Interviewer: The target is a bacterial ABM domain-containing protein, with the sequence MVTKGLYVAFEAKPGLEGAVADFLKAGLSIVNKERDTTAWFALEMGPAKFGIFDVFEKEDGRDFHLNGDLAKLLFSRADELFSSPPVVQKLDVIASKLP

The starting minibinder is SEIENMSREELEELLEQVKKEYKGYKLFREIMKEIFEELLEDADDEEERKELEEARKQIRKEIKEKLVALEEQIKKLEKALQ

Structure prediction before any mutation:
């Protein structure tokens, strides 16, 4: 049962929309190795606007994901990729349905 | 075909946009290289290592194909602006 969520929103710099989308698609191969990330979604939310929504059974799994290689590289290169700093929201899951 | 119908101002704007995209994919290539180096260092399972290497190979191929296409587009646009 998932109890914790994470939502990250960001906007790609002009001209980088395709590269950011492809970076997110490539992120799936990486996150598939994270046993404690129960579900992960890369989202297009409009022109140049993207998000990641993911859920975890426990806070430890969310902390591991936030300190993982994908998150570290994303935030360390944010100034090169995004029009503004990514917005990060830690969430409590109050209801869920998963397969 | 669309190049031949574009004004000089339109060609210059497109060239600038394609150059930004090219730089973006070069940055993407650097980031993916760093990520896979860390993932492969941390992999303990032979099956996991093989899966990561195959994913890396596929991603490298896709990035290379995109970079080649963008280089060709840049060359065509630069020639049109000469």
């Amino acid at each position: 049962m998932v109890t914790k969520g994470l939502y990250v929103a960001f906007e790609a710099k002009p001209g980088l929309e395709g590269a950011v989308a492809d970076f997110l698609k490539a992120g799936l191969s990486i996150v598939n190795k994270e046993r404690d990330t129960t579900a992960w979604f890369a989202l297009e939310m409009g022109p140049a606007k993207f998000g990641i929504f993911d859920v975890f059974e426990k806070e430890d799994g969310r902390d591991f994901h936030l300190n993982g290689d994908l998150a570290k590289l994303l935030f360390s290169r944010a100034d090169e990729l995004f029009s503004s700093p990514p917005v990060v929201q830690k969430l409590d899951v109050i209801a869920s349905k998963l397969p | 075909s669309e190049i031949e119908n574009m004004s000089r101002e339109e060609l210059e704007e497109l060239l600038e946009q394609v150059k930004k995209e090219y730089k973006g994919y070069k940055l993407f290539r650097e980031i993916m290289k760093e990520i896979f180096e860390e993932l492969l260092e941390d992999a303990d399972d032979e099956e996991e290592r093989k899966e990561l290497e195959e994913a890396r190979k596929q991603i490298r191929k896709e990035i290379k194909e995109k970079l080649v296409a963008l280089e060709e587009q840049i060359k065509k646009l630069e020639k049109a602006l000469q």

Designer: All structures and outcomes here are model predictions, not experimental results.

Interviewer: The first mutant is p.Leu27Ile + p.Glu46Lys. Binder Leu27 rests against target Glu80 and Leu81, while Glu46 has no lasting contact. What is the expected affinity change?

Designer: None to speak of. Ile27 keeps both partners, plausibly because it is similarly sized and hydrophobic, and Lys46 stays off the interface.

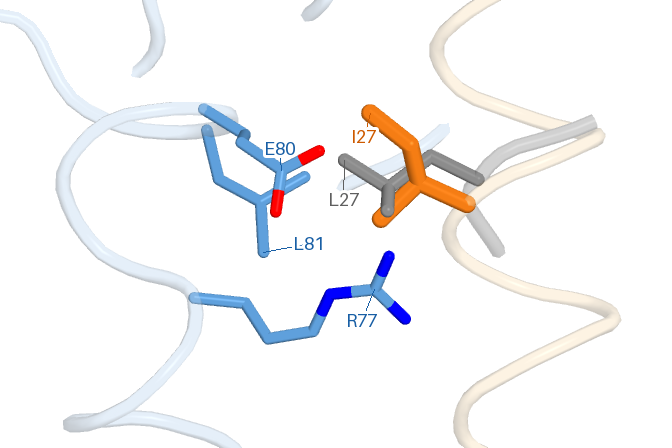
Binder p.Leu27Ile beside Arg77, Glu80 and Leu81, with the old side chain gray, the new orange and target residues blue. These views use one predicted model apiece and draw its polar contacts as dashes; a bond that most other predictions lack is treated as absent in the text.

Interviewer: In p.Gly24Arg + p.Ile35Thr, Gly24 grazes target Leu16 and Ala19, and Ile35 meets target Phe23, Ile30 and Leu73. How would you describe the impact on binding?

Designer: Strongly negative, the prediction says. No reliable pose emerges. Arginine may crowd a tight spot, or polar threonine may suit the hydrophobic patch poorly.

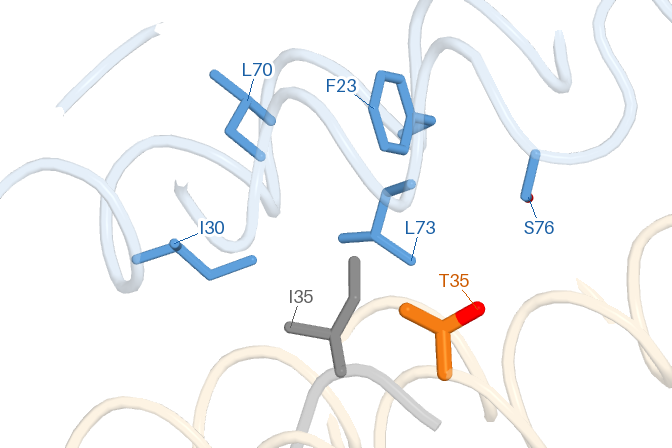
Binder p.Ile35Thr near target Phe23, Ile30, Leu70 and Leu73.

Interviewer: How does p.Leu27Ile + p.Glu47Ala change affinity? Leu27 touches target Glu80 and Leu81; Glu47 has no regular partner.

Designer: The prediction leaves it about unchanged. Ile27 holds the same contacts and Ala47 makes none. Binder Ile31 loses target Leu73, apparently at little cost.

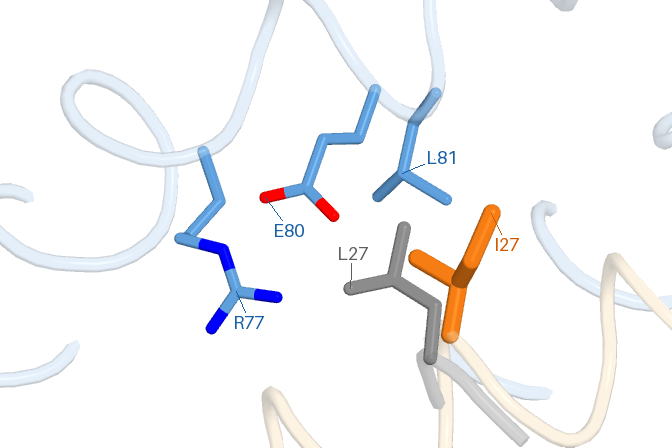
Binder p.Leu27Ile with target Arg77, Glu80 and Leu81.

Interviewer: Lys20 just brushes target Pro14, Gly15 and Leu16. Does p.Lys20Arg give better affinity than the best design so far?

Designer: No, about equal predicted affinity. Arg20 hydrogen-bonds to the backbone of target Pro14, but a bond at an exposed edge may gain little over one to water. The starting design stays.

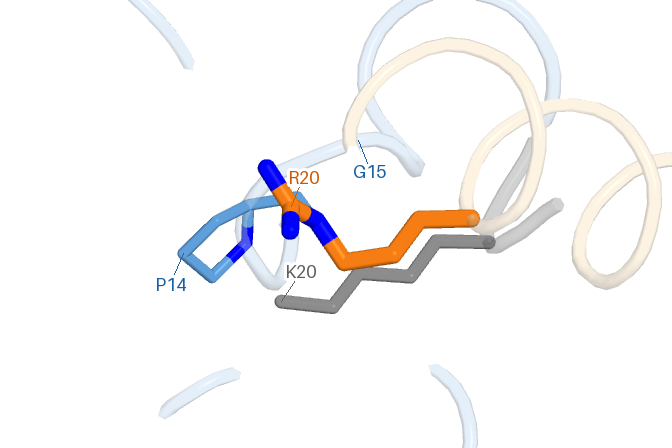
Binder p.Lys20Arg beside target Pro14 and Gly15.

Interviewer: Take p.Phe28Lys + p.Glu34Ala + p.Ile35Val. On the target, Phe28 contacts Asp22, Phe23 and Ala26; Glu34 touches Leu73 and salt-bridges Arg77; Ile35 meets Phe23, Ile30 and Leu73. Is binding diminished?

Designer: Yes, greatly in the prediction, which finds no convincing complex. Losing an aromatic ring, a charge pair and some hydrophobic bulk could each contribute.

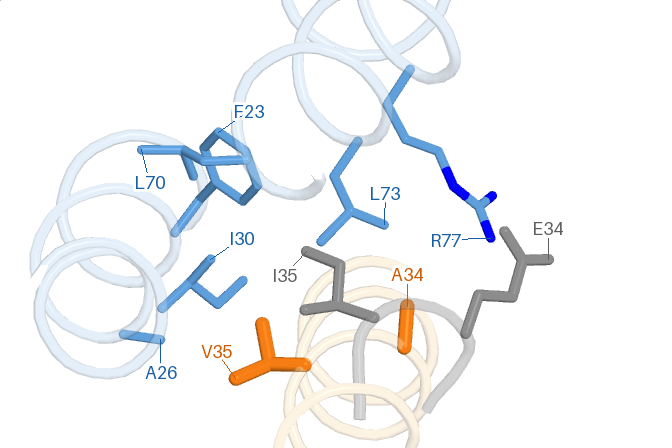
Binder p.Ile35Val and p.Glu34Ala near target Phe23, Ile30, Leu73 and Arg77.

Interviewer: In p.Glu21Gln + p.Ile35Leu + p.Gln58Ala, Glu21 skims target Gly15, Ile35 sits on target Phe23, Ile30 and Leu73, and Gln58 is free of the target. Is this an improvement in binding?

Designer: Yes, a predicted improvement, and all three carry forward. Gln21 settles against target Gly15. Leu35 gives up Phe23 but adds target Asp69 and Leu70. Leucine's shape may fit better, though no substitution is isolated.

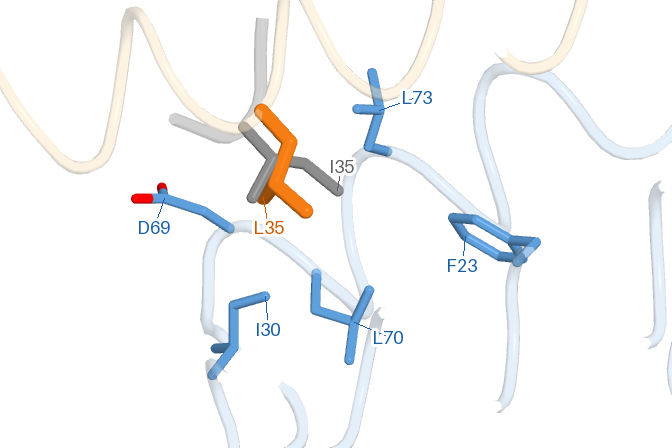
Binder p.Ile35Leu among target Phe23, Ile30, Asp69, Leu70 and Leu73.

Interviewer: With Phe28 against target Asp22, Phe23 and Ala26, and Ile59 against Ala26, what affinity change is expected for p.Phe28His + p.Ile59Arg?

Designer: A large decrease. His28 hydrogen-bonds to target Asp22 and Arg59 salt-bridges it, but both leave Ala26, His28 leaves Phe23, and binder Tyr25 loses target Gly18 and Ala19. The polar bonds apparently cannot replace hydrophobic packing.

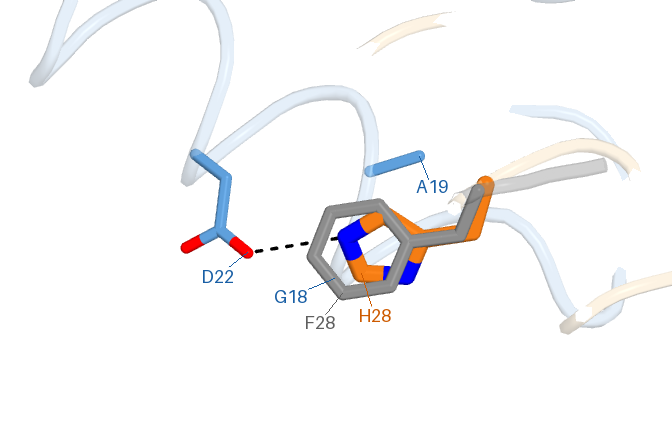
Binder p.Phe28His near target Gly18, Ala19 and Asp22, with the old binder overlaid on the new pose.

Interviewer: What is the impact of p.Leu27Ile alone, where leucine contacts target Glu80 and Leu81?

Designer: Negligible, by prediction, so it is not kept. Isoleucine has the same partners, suggesting either shape serves.

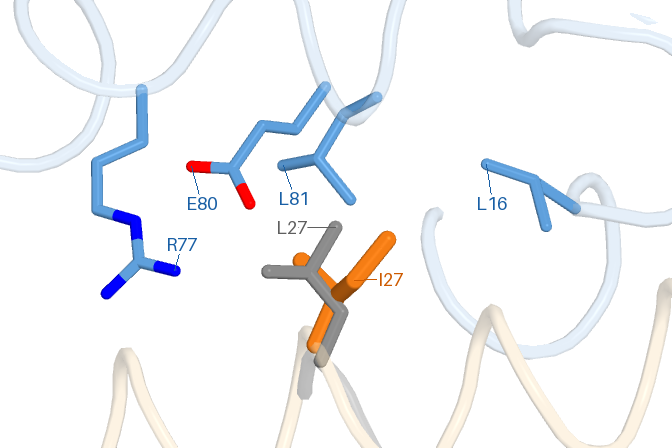
Binder p.Leu27Ile with target Leu16, Arg77, Glu80 and Leu81.

Interviewer: How does p.Leu27Ile + p.Glu38Asn change affinity? Leu27 has those same neighbours, and Glu38 lies against target Asp69, also negative.

Designer: It raises predicted affinity, and both are kept. Asn38 still touches Asp69, without the repulsion. Since Ile27 alone makes no difference, that relief is the likely cause. Binder Phe36 also gains target Ile30, while binder Glu34 loses its salt bridge to target Arg77.

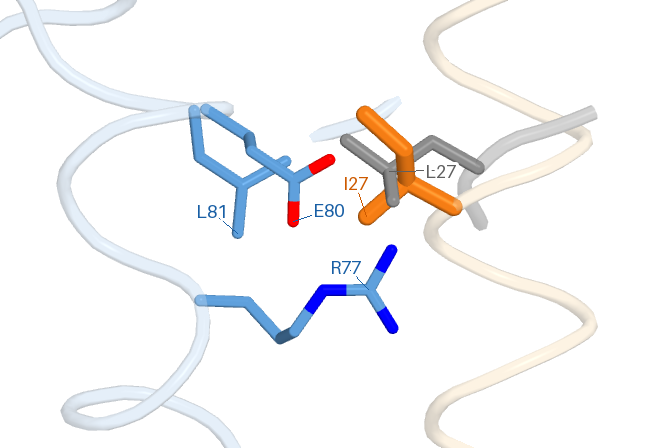
Binder p.Leu27Ile next to target Arg77, Glu80 and Leu81.

Interviewer: Tyr25 covers target Gly18, Ala19 and Asp22, hydrogen-bonding to Asp22 and the Gly18 backbone. Ile59 touches target Ala26. Does p.Tyr25Met + p.Ile59Leu give better affinity?

Designer: No, far poorer predicted affinity, with no dependable pose. Methionine lacks tyrosine's ring and hydroxyl, which may explain it, but Leu59 could contribute.

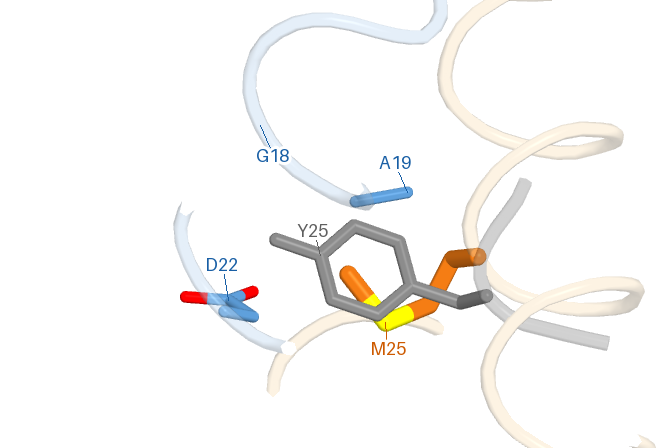
Binder p.Tyr25Met near target Gly18, Ala19 and Asp22.

Interviewer: In p.Glu34Pro + p.Ala55Arg + p.Glu62Ile, Glu34 rests on target Leu73, Ala55 grazes target Ser29, and Glu62 has no stable contact. Is binding diminished?

Designer: Yes, predicted binding falls. Pro34 keeps Leu73, Arg55 leans on Ser29 and Ile62 stays clear, so contacts don't explain it. Proline may disturb the binder's first helix.

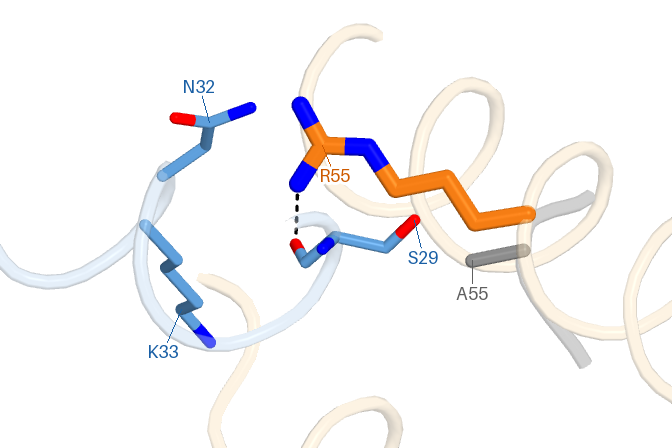
Binder p.Ala55Arg beside target Ser29, Asn32 and Lys33.

Interviewer: Gln17 makes no persistent target contact. Does p.Gln17Leu improve binding?

Designer: Yes, it is a predicted improvement and carries forward. Leu17 only brushes target Gly15, but binder Gln21 regains its contact there. Leucine may steady this part of the helix beside the target's loop.

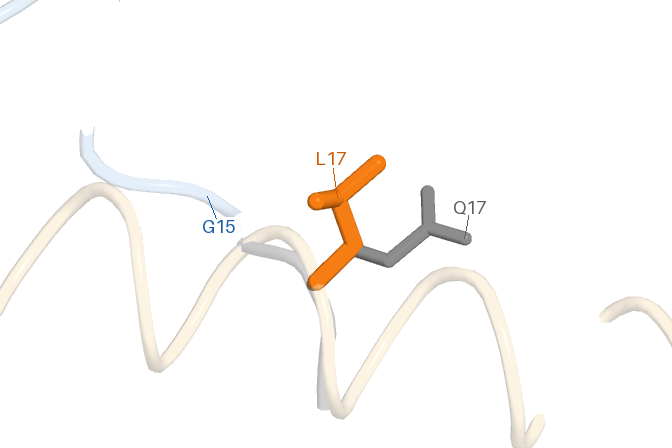
Binder p.Gln17Leu near target Gly15.

Interviewer: Glu30 salt-bridges target Arg77, and Glu51 target Lys33. What affinity change is expected for p.Glu30Tyr + p.Glu51Asp?

Designer: A large decrease. Tyr30 lies against Arg77 without pairing charges, while Asp51 keeps its bridge. The lost bridge seems the likelier cause, though shortening residue 51 may matter too.

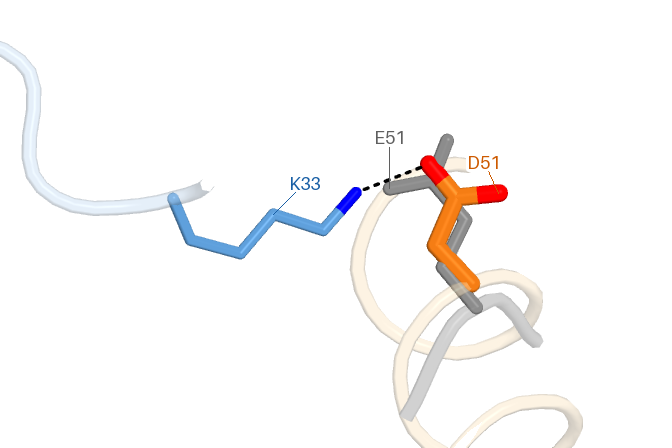
Binder p.Glu51Asp with target Lys33.

Interviewer: Ala55 hardly reaches target Ser29, and the binder's Ala69 is off the interface. How would you describe the impact of p.Ala55Ile + p.Ala69Pro?

Designer: Positive in the prediction, so both stay. Ile55 lightly touches target Ser29, Ile30 and Lys33, Pro69 makes no contact, and binder Leu39 loses target Ile30. Isoleucine may fill spare room, but these contacts explain little.

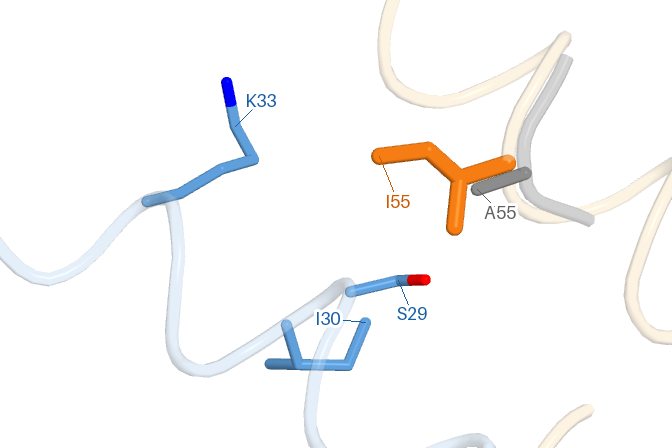
Binder p.Ala55Ile beside target Ser29, Ile30 and Lys33.

Interviewer: On the target, Phe28 meets Asp22, Phe23 and Ala26, and Leu35 meets Ile30, Asp69, Leu70 and Leu73. How does p.Phe28Ser + p.Leu35Ile change affinity?

Designer: It sharply lowers predicted affinity. Ser28 trades its packing for a hydrogen bond to the backbone of target Ala19, Ile35 keeps only Ile30 and Leu73, and binder Tyr25 loses both hydrogen bonds. The starting design accommodates Ile35, so I suspect the missing ring most.

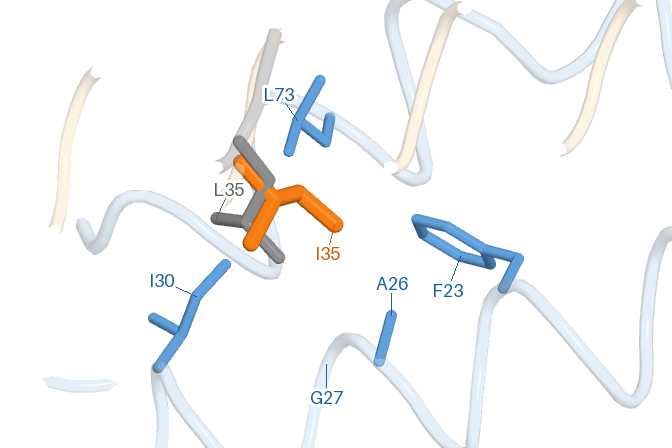
Binder p.Leu35Ile near target Phe23, Ile30 and Leu73, with the old binder overlaid on the new pose.

Interviewer: In p.Tyr25Phe + p.Glu34Arg + p.Ile55Met, Tyr25 hydrogen-bonds to target Gly18 and Asp22, Glu34 touches target Leu73, and Ile55 skims target Ser29, Ile30 and Lys33. Is affinity better?

Designer: No, predicted affinity is poorer. Phe25 keeps the packing but neither hydrogen bond. Arg34 stays on Leu73, Met55 contacts Ser29 and Ile30, and binder Leu52 loses target Lys33. The missing hydroxyl may matter, as may a positive charge near target Arg77.

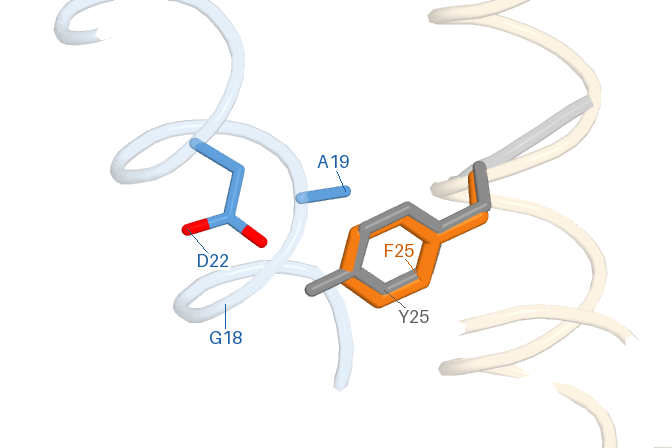
Binder p.Tyr25Phe with target Gly18, Ala19 and Asp22.

Interviewer: Which design is best overall?

Designer: The one carrying p.Gln17Leu + p.Glu21Gln + p.Leu27Ile + p.Ile35Leu + p.Glu38Asn + p.Ala55Ile + p.Gln58Ala + p.Ala69Pro, predicted to bind far better than the start: SEIENMSREELEELLELVKKQYKGYKIFREIMKELFENLLEDADDEEERKELEEIRKAIRKEIKEKLVPLEEQIKKLEKALQ

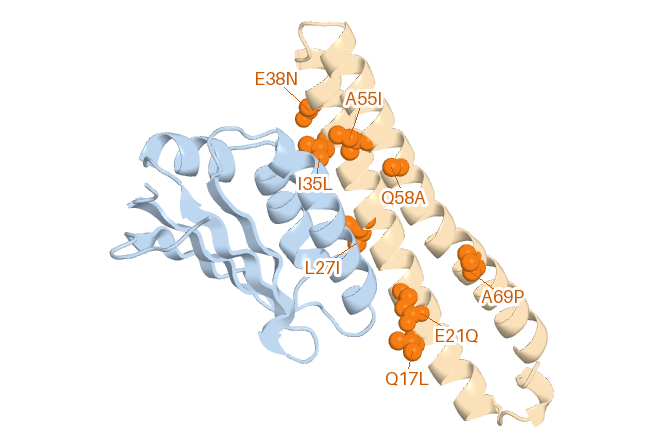
The final complex, with the target pale blue, the binder pale orange and side chains differing from the start as orange spheres.

Interviewer: What does this target want from a binder?

Designer: The predictions favor a hydrophobic core: binder Phe28, Ile31 and Met32 on target Phe23, Leu35 among target Ile30, Leu70 and Leu73, and Ile59 on target Ala26. Around it, they favor Tyr25 hydrogen-bonding to target Gly18 and Asp22, glutamates at 30 and 51 facing target Arg77 and Lys33, neutral Asn38 beside target Asp69, and Leu17 near target Gly15. Binder position 27 takes leucine or isoleucine.

They disfavor polar or smaller residues at binder positions 28 and 35, replacing Tyr25, proline at 34, and an acid at 38. Most of that evidence comes from combined substitutions, so individual effects remain inferences.